Side-chain chemistry at a nanobody interface with a glyoxylase-like hydrolase

How does a protein grip a surface where charged groups, greasy side chains and exposed backbone lie side by side? Burying a nonpolar group is usually favorable, but a polar group that gives up its water needs a partner in return. That is the problem posed by the loops and helices of our site, on a glyoxylase-like metal-dependent hydrolase from Paenibacillaceae. Every structure and every verdict on binding here is computed, not measured.

Here is the target: MRISEKVYWIGSGLLGMNATDELDCNVYLLDGGSEQAIIDCGTGYGLMNIMEELRRDGFDPESVRYILLTHAHMDHAGGAAAMRELTGARIVASRLSASFLERGDEEAIGLAQAREADVYPSDCRLNACKVDSVVEHGQLMQIGDLTVEVIETPGHSCDMISFFIPDIRTLFCSDNVFVGGRIAAIDTPDFSMDQLFQSLMRLGNLHVERLMPGHLTPVVRNGIVPIRKAVDQFMCGSIPESIV

And here is the starting binder, a nanobody: EVQLVESGGGVVQPGGSLRLSCAASGFTFGLYAMYWYRQAAGIERELIAAIGPRGRTKYVDSVKGRFTISRDNSENTMYLQMNSLRAEDTGLYYCARPSGLTYILWSVDQSHLSWGQGTLVTVSS

The predicted pose of the binder on its target:
């Protein structure tokens, strides 16, 4: 589904539009003109449904040149190996995300714990995935006509990065912040409320018109408002409401 | 807003059966673990059964083999089938939901739960 000139919402689970597997995060296609990128992969269970949404929007899976991973949680990166094989695209991730994905490290991404809690099926596995490019804070990438800036935004997880496209004022913020200024606070060892606050302050300095979160609905106008609302709550000594 | 509404409580003789229901609204039910608690007079609420989003169950030893927790995600409803009821099962029965998507099926921190109103079960001759 086209949600802005260059951005398509092609995957979503129960917390969003429920268009793909119920456990999937929001998956986006970024149209650079001559080439495309996908942001996150879902669980892998929804892969064929994600490809169907992409084709319905008039794109060819083989025209996807990059898969940009925000972090290594199962609902974001679980489909990375299969999507890489299907599209031929290059996997782009942070150094920490890359180390987890290349080892298939289910413990480091919390999948082993999530299976024990019945969040994922007992036979759910992370397939190890080669990462073709490791990116760091402040790095710039070209995707066709679009310049993408990598921003390190730990807090929800230790490995999280966000992708900002200045020319279209669009931020793929993943699980940092959501519509209404809500956050995703989870009970994992690598969650840090203090790092999340610092990351949101960093994102609050960007000229964000469009906010593309990892769950719930995208914010297509005034995308800075949810970020600033969450920052204001932290600065007043409060904790923003969690979606989970 | 999160709402949990219990029903099915009543008076029953020892050895009898009851089926409790918890109707849920205001959240994505299929993503959450759900709990049954009970409270006898003068005692703190006790976790007695838990069910994961996908149907995995856990029980306190005193109800194993007698009670069965279940859920129907299409109806946003959790159930507790109580068989072979005993006098010590008398109390208020609450359904509860964790404040977030927990990675711990058997939670003991009651301060972070959303609660129903409770339904009374009385086991007496």
């Amino acid at each position: 589904m086209r949600i802005s000139e260059k951005v398509y919402w092609i995957g979503s689970g129960l917390l969003g539009m429920n268009a793909t597997d119920e456990l999937d995060c929001n998956v986006y296609l970024l149209d650079g003109g001559s080439e495309q990128a996908i942001i996150d992969c879902g669980t892998g269970y929804g892969l064929m449904n994600i490809m169907e949404e992409l084709r319905r929007d008039g794109f060819d899976p083989e025209s996807v040149r990059y898969i940009l991973l925000t972090h290594a949680h199962m609902d974001h990166a679980g489909g990375a190996a299969a999507m890489r094989e299907l599209t031929g695209a290059r996997i782009v991730a942070s150094r920490l995300s890359a180390s987890f994905l290349e080892r298939g490290d289910e413990e480091a991404i919390g999948l082993a714990q999530a299976r024990e809690a019945d969040v994922y099926p007992s036979d759910c596995r992370l397939n190890a995935c080669k990462v073709d490019s490791v990116v760091e804070h402040g790095q710039l990438m070209q995707i066709g006509d679009l310049t993408v800036e990598v921003i390190e935004t730990p807090g929800h997880s230790c490995d999280m990065i966000s992708f900002f496209i200045p020319d279209i004022r669009t931020l793929f913020c993943s699980d940092n912040v959501f519509v209404g200024g809500r956050i995703a606070a989870i009970d994992t060892p690598d969650f840090s409320m203090d790092q999340l606050f610092q990351s949101l302050m960093r994102l609050g300095n960007l000229h964000v018109e469009r906010l593309m979160p990892g769950h719930l609905t995208p914010v297509v106008r005034n995308g800075i408002v949810p970020i600033r609302k969450a920052v204001d709550q932290f600065m007043c000594g409060s904790i923003p409401e969690s979606i989970v | 807003e999160v709402q949990l509404v219990e029903s099915g409580g009543g008076v029953v003789q020892p050895g009898g059966s009851l089926r409790l229901s918890c109707a849920a609204s205001g959240f994505t039910f299929g993503l959450y673990a759900m709990y049954w608690y009970r409270q006898a007079a003068g005692i703190e609420r006790e976790l007695i059964a838990a069910i994961g989003p996908r149907g995995r169950t856990k029980y306190v030893d005193s109800v194993k083999g007698r009670f069965t927790i279940s859920r129907d995600n299409s109806e946003n409803t959790m159930y507790l089938q109580m068989n072979s009821l005993r006098a010590e099962d008398t109390g208020l029965y609450y359904c509860a939901r964790p404040s977030g998507l927990t990675y711990i099926l058997w939670s003991v921190d009651q301060s972070h739960l959303s609660w129903g109103q409770g339904t009374l079960v009385t086991v007496s001759s």

We number each chain sequentially, without an antibody scheme, and call the binder's three recognition loops CDR1, CDR2 and CDR3.

We begin in CDR1 with p.Leu31Met and its predicted consequence for binding: essentially no difference. Leucine rests against the target's Leu14 and Leu15, whereas methionine keeps only Leu14. Either greasy side chain seems adequate, and leucine stays.

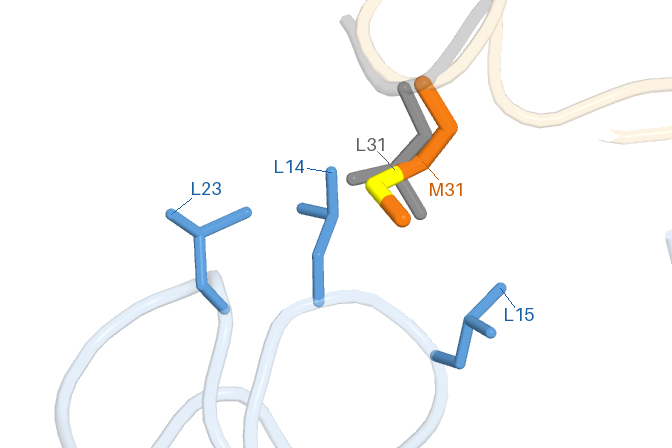
The p.Leu31Met change, with the old side chain gray, the new one orange, and target Leu14, Leu15 and Leu23 blue. Each close-up shows one of several predicted models, with close polar atoms joined by dashes; the text follows the consensus of the predictions, so the two can differ.

If the binder undergoes p.Arg56Lys in CDR2 and p.Gly100His in CDR3, the complex is expected to form more readily. Lysine does what arginine does, pairing with target Glu116 and hydrogen bonding to its backbone. Glycine only grazes target Val244, while histidine also brushes Ala185 and Ser242. We cannot credit either change alone, and both go forward.

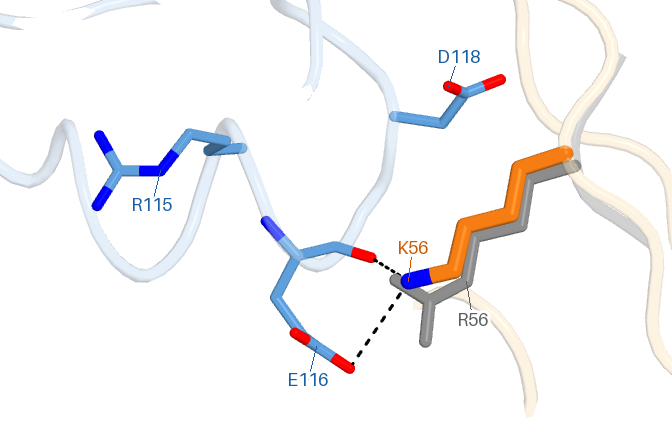
The p.Arg56Lys change beside target Arg115, Glu116 and Asp118.

Engineered into the best design so far, p.Arg54Glu greatly loosens predicted binding. This CDR2 arginine forms a salt bridge with target Glu22 and lies against Asp118, Tyr120 and Pro121. The glutamate variant cannot be placed reliably, plausibly because it loses that long side chain and brings an acid among acids. We keep arginine.

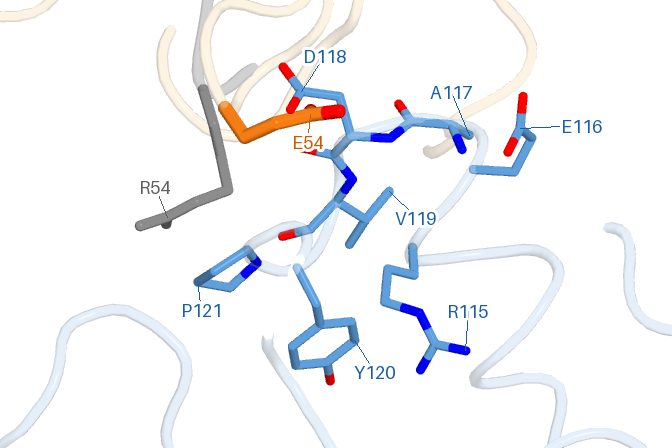
The p.Arg54Glu change, overlaid on the earlier pose, near target Asp118, Tyr120 and Pro121.

In the next trial, p.Tyr32Leu in CDR1 appears beneficial to modeled binding. Leucine actually touches target Val244 less than tyrosine does, but binder Leu101 now meets target Ile186, and binder Thr102 hydrogen bonds to target Asp187. Perhaps removing the ring lets CDR3 settle. Leu32 goes forward, although binder Arg54 loses its salt bridge.

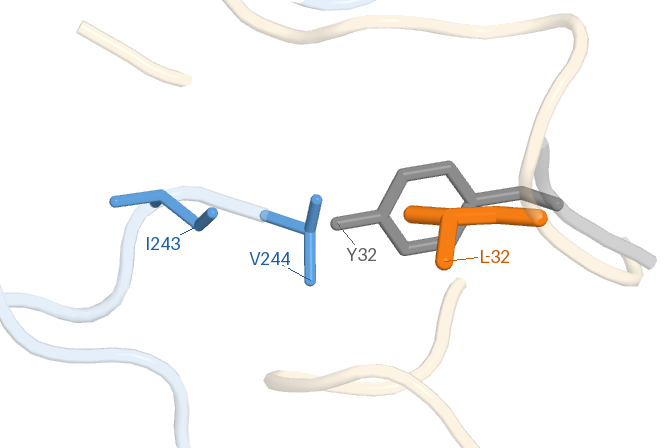
The p.Tyr32Leu change beside target Ile243 and Val244.

The p.Arg97Phe variant, set against the best design so far, is predicted to be a weaker binder. This CDR3 arginine hydrogen bonds to the backbone of target Val244. Phenylalanine has no side-chain donor and finds no lasting contact, so arginine stays.

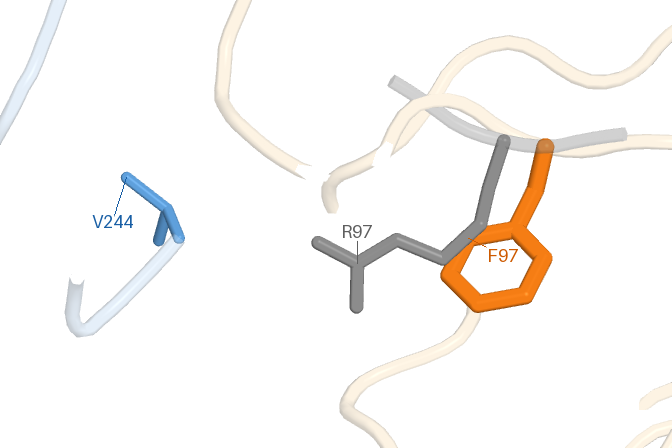
The p.Arg97Phe change beside target Val244.

The modeled complex suggests that p.Leu31Phe leaves binding about the same. The ring keeps target Leu15 and trades Leu14 for Val244. Again this position seems tolerant of different hydrophobic shapes, and we retain leucine.

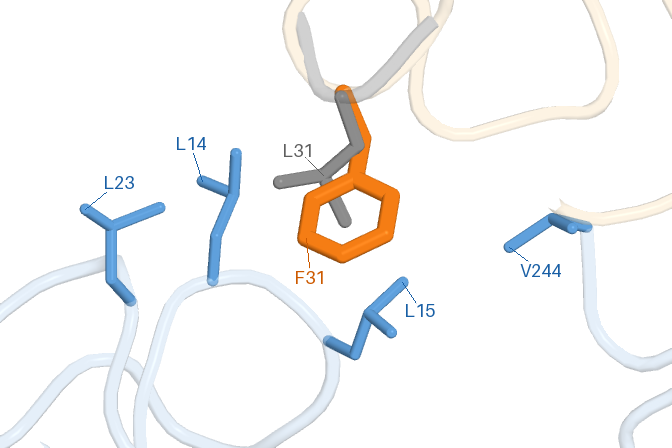
The p.Leu31Phe change among target Leu14, Leu15, Leu23 and Val244.

Now p.Arg54Asn and its predicted consequence for complex formation: a large loss. Arginine's fit against target Asp118, Tyr120 and Pro121 gives way to no dependable binding arrangement. Asparagine is neutral, so repulsion alone cannot explain both results at this position. Arginine's reach, positive charge or both probably matter, and it stays.

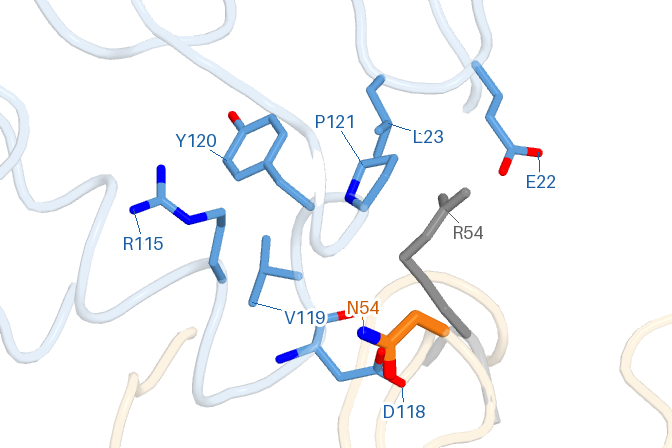
The p.Arg54Asn change, overlaid on the earlier pose, near target Glu22, Asp118 and Tyr120.

If CDR3 takes p.Arg97Phe together with p.Leu105Trp, the complex is expected to form less readily. Tryptophan keeps leucine's contact with target Ala117 and adds a hydrogen bond to the Glu116 backbone, but phenylalanine again forfeits the bond to target Val244. Tryptophan evidently does not rescue that change, and we keep neither.

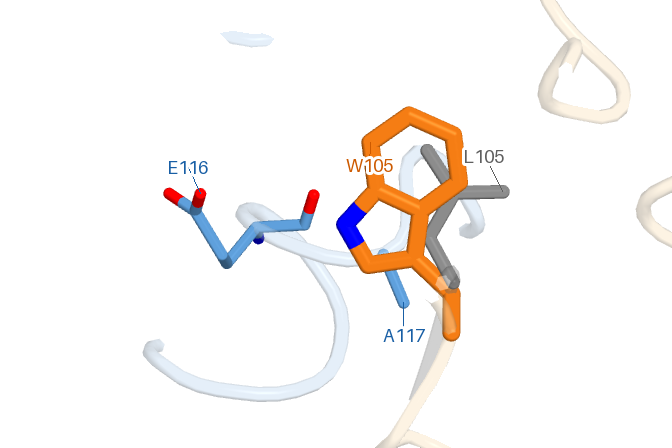
The p.Leu105Trp change beside target Glu116 and Ala117.

Introduced into the best design so far, p.Tyr103Gln loosens predicted binding. This CDR3 tyrosine spreads across target Gly110, Gln113, Ala114, Val119, Ile186 and Thr188. Glutamine gains a hydrogen bond to the Ala114 backbone but lets go of Gly110, Val119 and Ile186. Broad coverage seems worth more than that bond, so tyrosine remains.

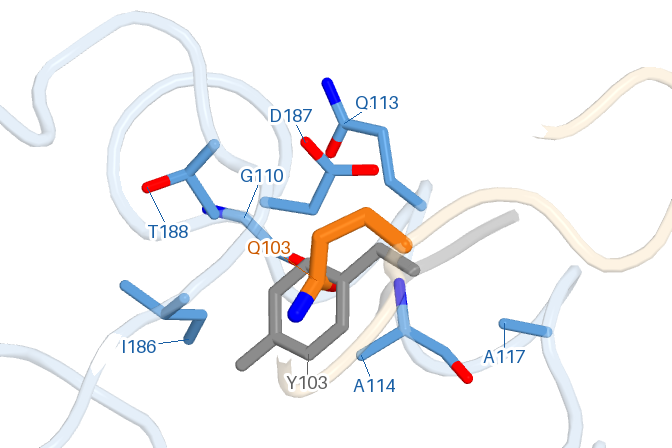
The p.Tyr103Gln change among target Gly110, Gln113, Ala114, Ile186 and Thr188.

Together, p.His100Met and p.Leu105Asp appear severely detrimental to modeled binding. Methionine keeps histidine's contacts with target Ala185 and Asp187 and adds Ile186. Aspartate abandons leucine's contact with target Ala117, and binder Tyr103 loses part of its footing. An acid may be ill suited to that nonpolar spot, but this trial cannot separate the changes. Both are dropped.

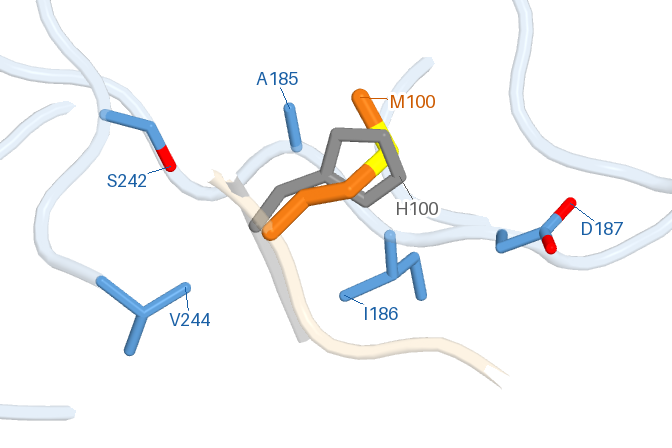
The p.His100Met change near target Ala185, Ile186 and Asp187.

The p.His100Arg variant, set against the best design so far, is predicted to be a stronger binder. Arginine still lies against target Ala185 and Asp187, and now forms a salt bridge with that aspartate. Its full positive charge is a likely reason. Nearby, binder His112 gains a hydrogen bond to target Asp187 as binder Thr102 and Tyr103 lose theirs. Arg100 goes forward.

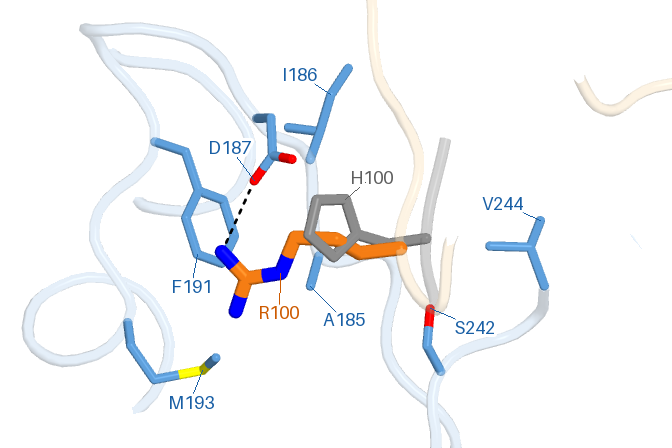
The p.His100Arg change near target Ala185, Ile186 and Asp187.

The modeled complex suggests that p.His112Leu, in CDR3, loosens binding. Leucine cannot make histidine's hydrogen bond to target Asp187 and finds no stable partner. Binder Arg100 also loses its salt bridge, so the two polar residues may support each other. Histidine stays.

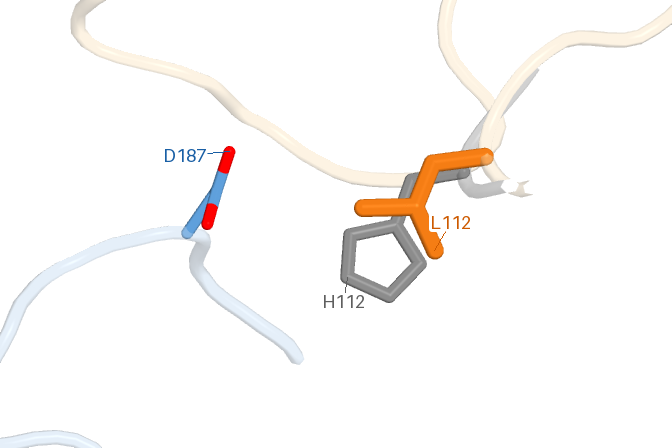
The p.His112Leu change beside target Asp187.

Consider p.Tyr103Leu and its predicted consequence for binding: a large loss. Leucine retains target Gln113, Ala114 and Thr188 but, like glutamine, misses Gly110 and Ile186. Being hydrophobic is apparently insufficient without the ring's span, and we keep tyrosine.

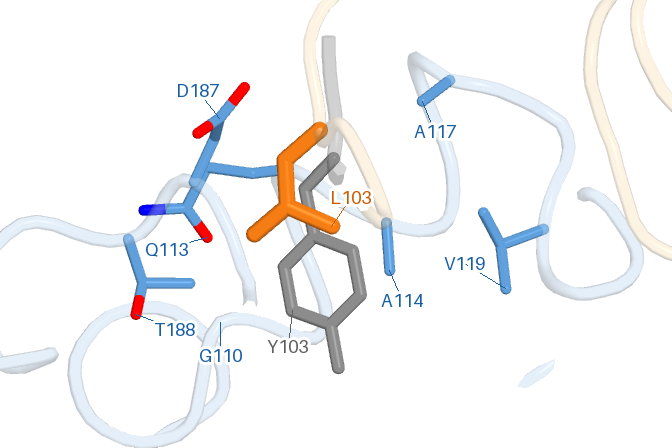
The p.Tyr103Leu change among target Gly110, Gln113, Ala114 and Thr188.

If the binder undergoes p.Thr102Ile and p.His112Asp, both in CDR3, the complex is expected to form less readily. Threonine sits against target Asp187, whereas isoleucine only skims it and Ala117. The new aspartate loses histidine's hydrogen bond and might be repelled by target Asp187. Either change could be responsible, and neither is kept.

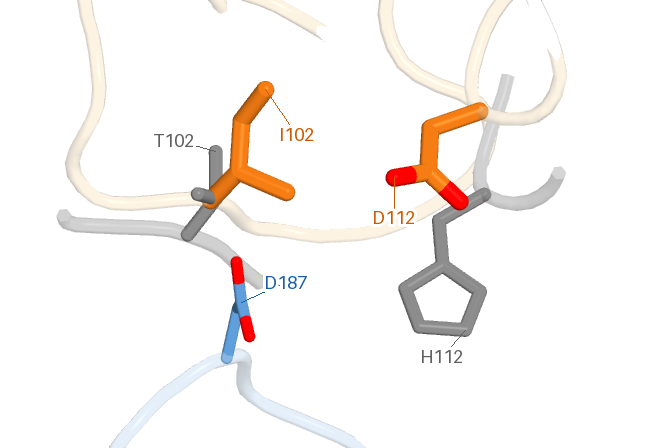
The p.Thr102Ile and p.His112Asp changes beside target Asp187.

Built into the best design so far, p.Lys56Asn with p.His112Asn greatly loosens predicted binding. Binder Asn56 hydrogen bonds to target Asp118 but surrenders lysine's salt bridge and hydrogen bond to Glu116. Binder Asn112 loses touch with target Asp187, and the salt bridge from binder Arg100 goes too. Disturbing both acidic sites may explain the size of the loss. We discard the pair.

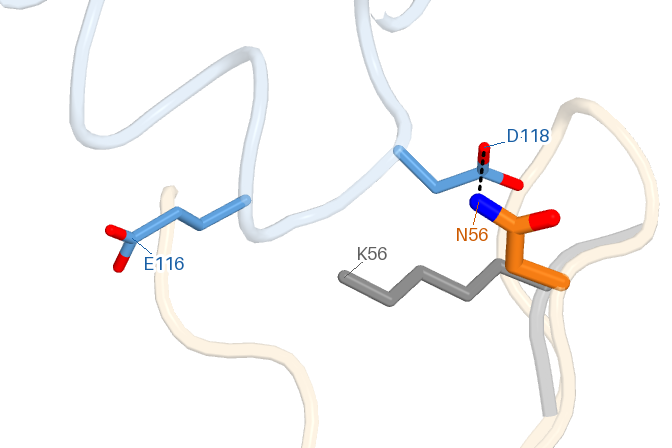
The p.Lys56Asn change beside target Glu116 and Asp118.

Restoring the CDR1 ring with p.Leu32Tyr appears strongly detrimental to modeled binding. In this background leucine nestles against target Val244, while tyrosine hardly meets it. Binder Arg97 and Leu101 lose their hydrogen bonds to the target backbone at Val244 and Ala185, respectively. This fits the idea that the ring unsettles CDR3, and leucine stays.

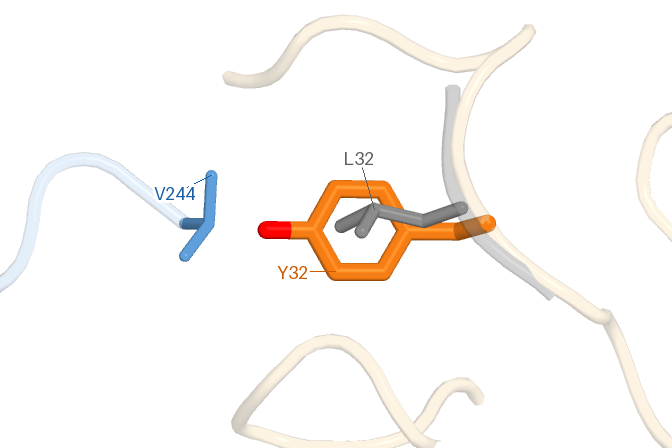
The p.Leu32Tyr change beside target Val244.

The best design overall therefore carries p.Tyr32Leu, p.Arg56Lys and p.Gly100Arg. It is predicted to bind far better than the start, and its interface is modeled with confidence.

Here is its sequence: EVQLVESGGGVVQPGGSLRLSCAASGFTFGLLAMYWYRQAAGIERELIAAIGPRGKTKYVDSVKGRFTISRDNSENTMYLQMNSLRAEDTGLYYCARPSRLTYILWSVDQSHLSWGQGTLVTVSS

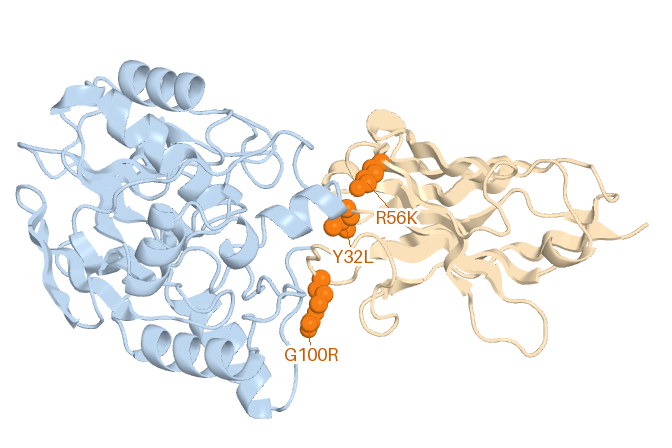
The whole final complex, with the target pale blue, the binder pale orange, and side chains that differ from the start as orange spheres.

So what does this target want? The predictions favor positive side chains facing its acids: binder Lys56 at target Glu116, binder Arg100 at target Asp187, and binder Arg54 lying along target Asp118, Tyr120 and Pro121, with a salt bridge to Glu22 that comes and goes. They also favor hydrogen-bond donors, with binder Arg97 reaching the target's Val244 backbone and binder His112 reaching target Asp187.

For shape, they favor a broad aromatic ring at binder position 103 and leucine over tyrosine at 32, while position 31 accepts leucine, methionine or phenylalanine about equally. They argue against shorter acidic or neutral residues at 54, nonpolar replacements at 97 and 112, and giving up the ring at 103. Acids at 105 and 112 and asparagine at 56 also look unpromising, though we see those only alongside other changes.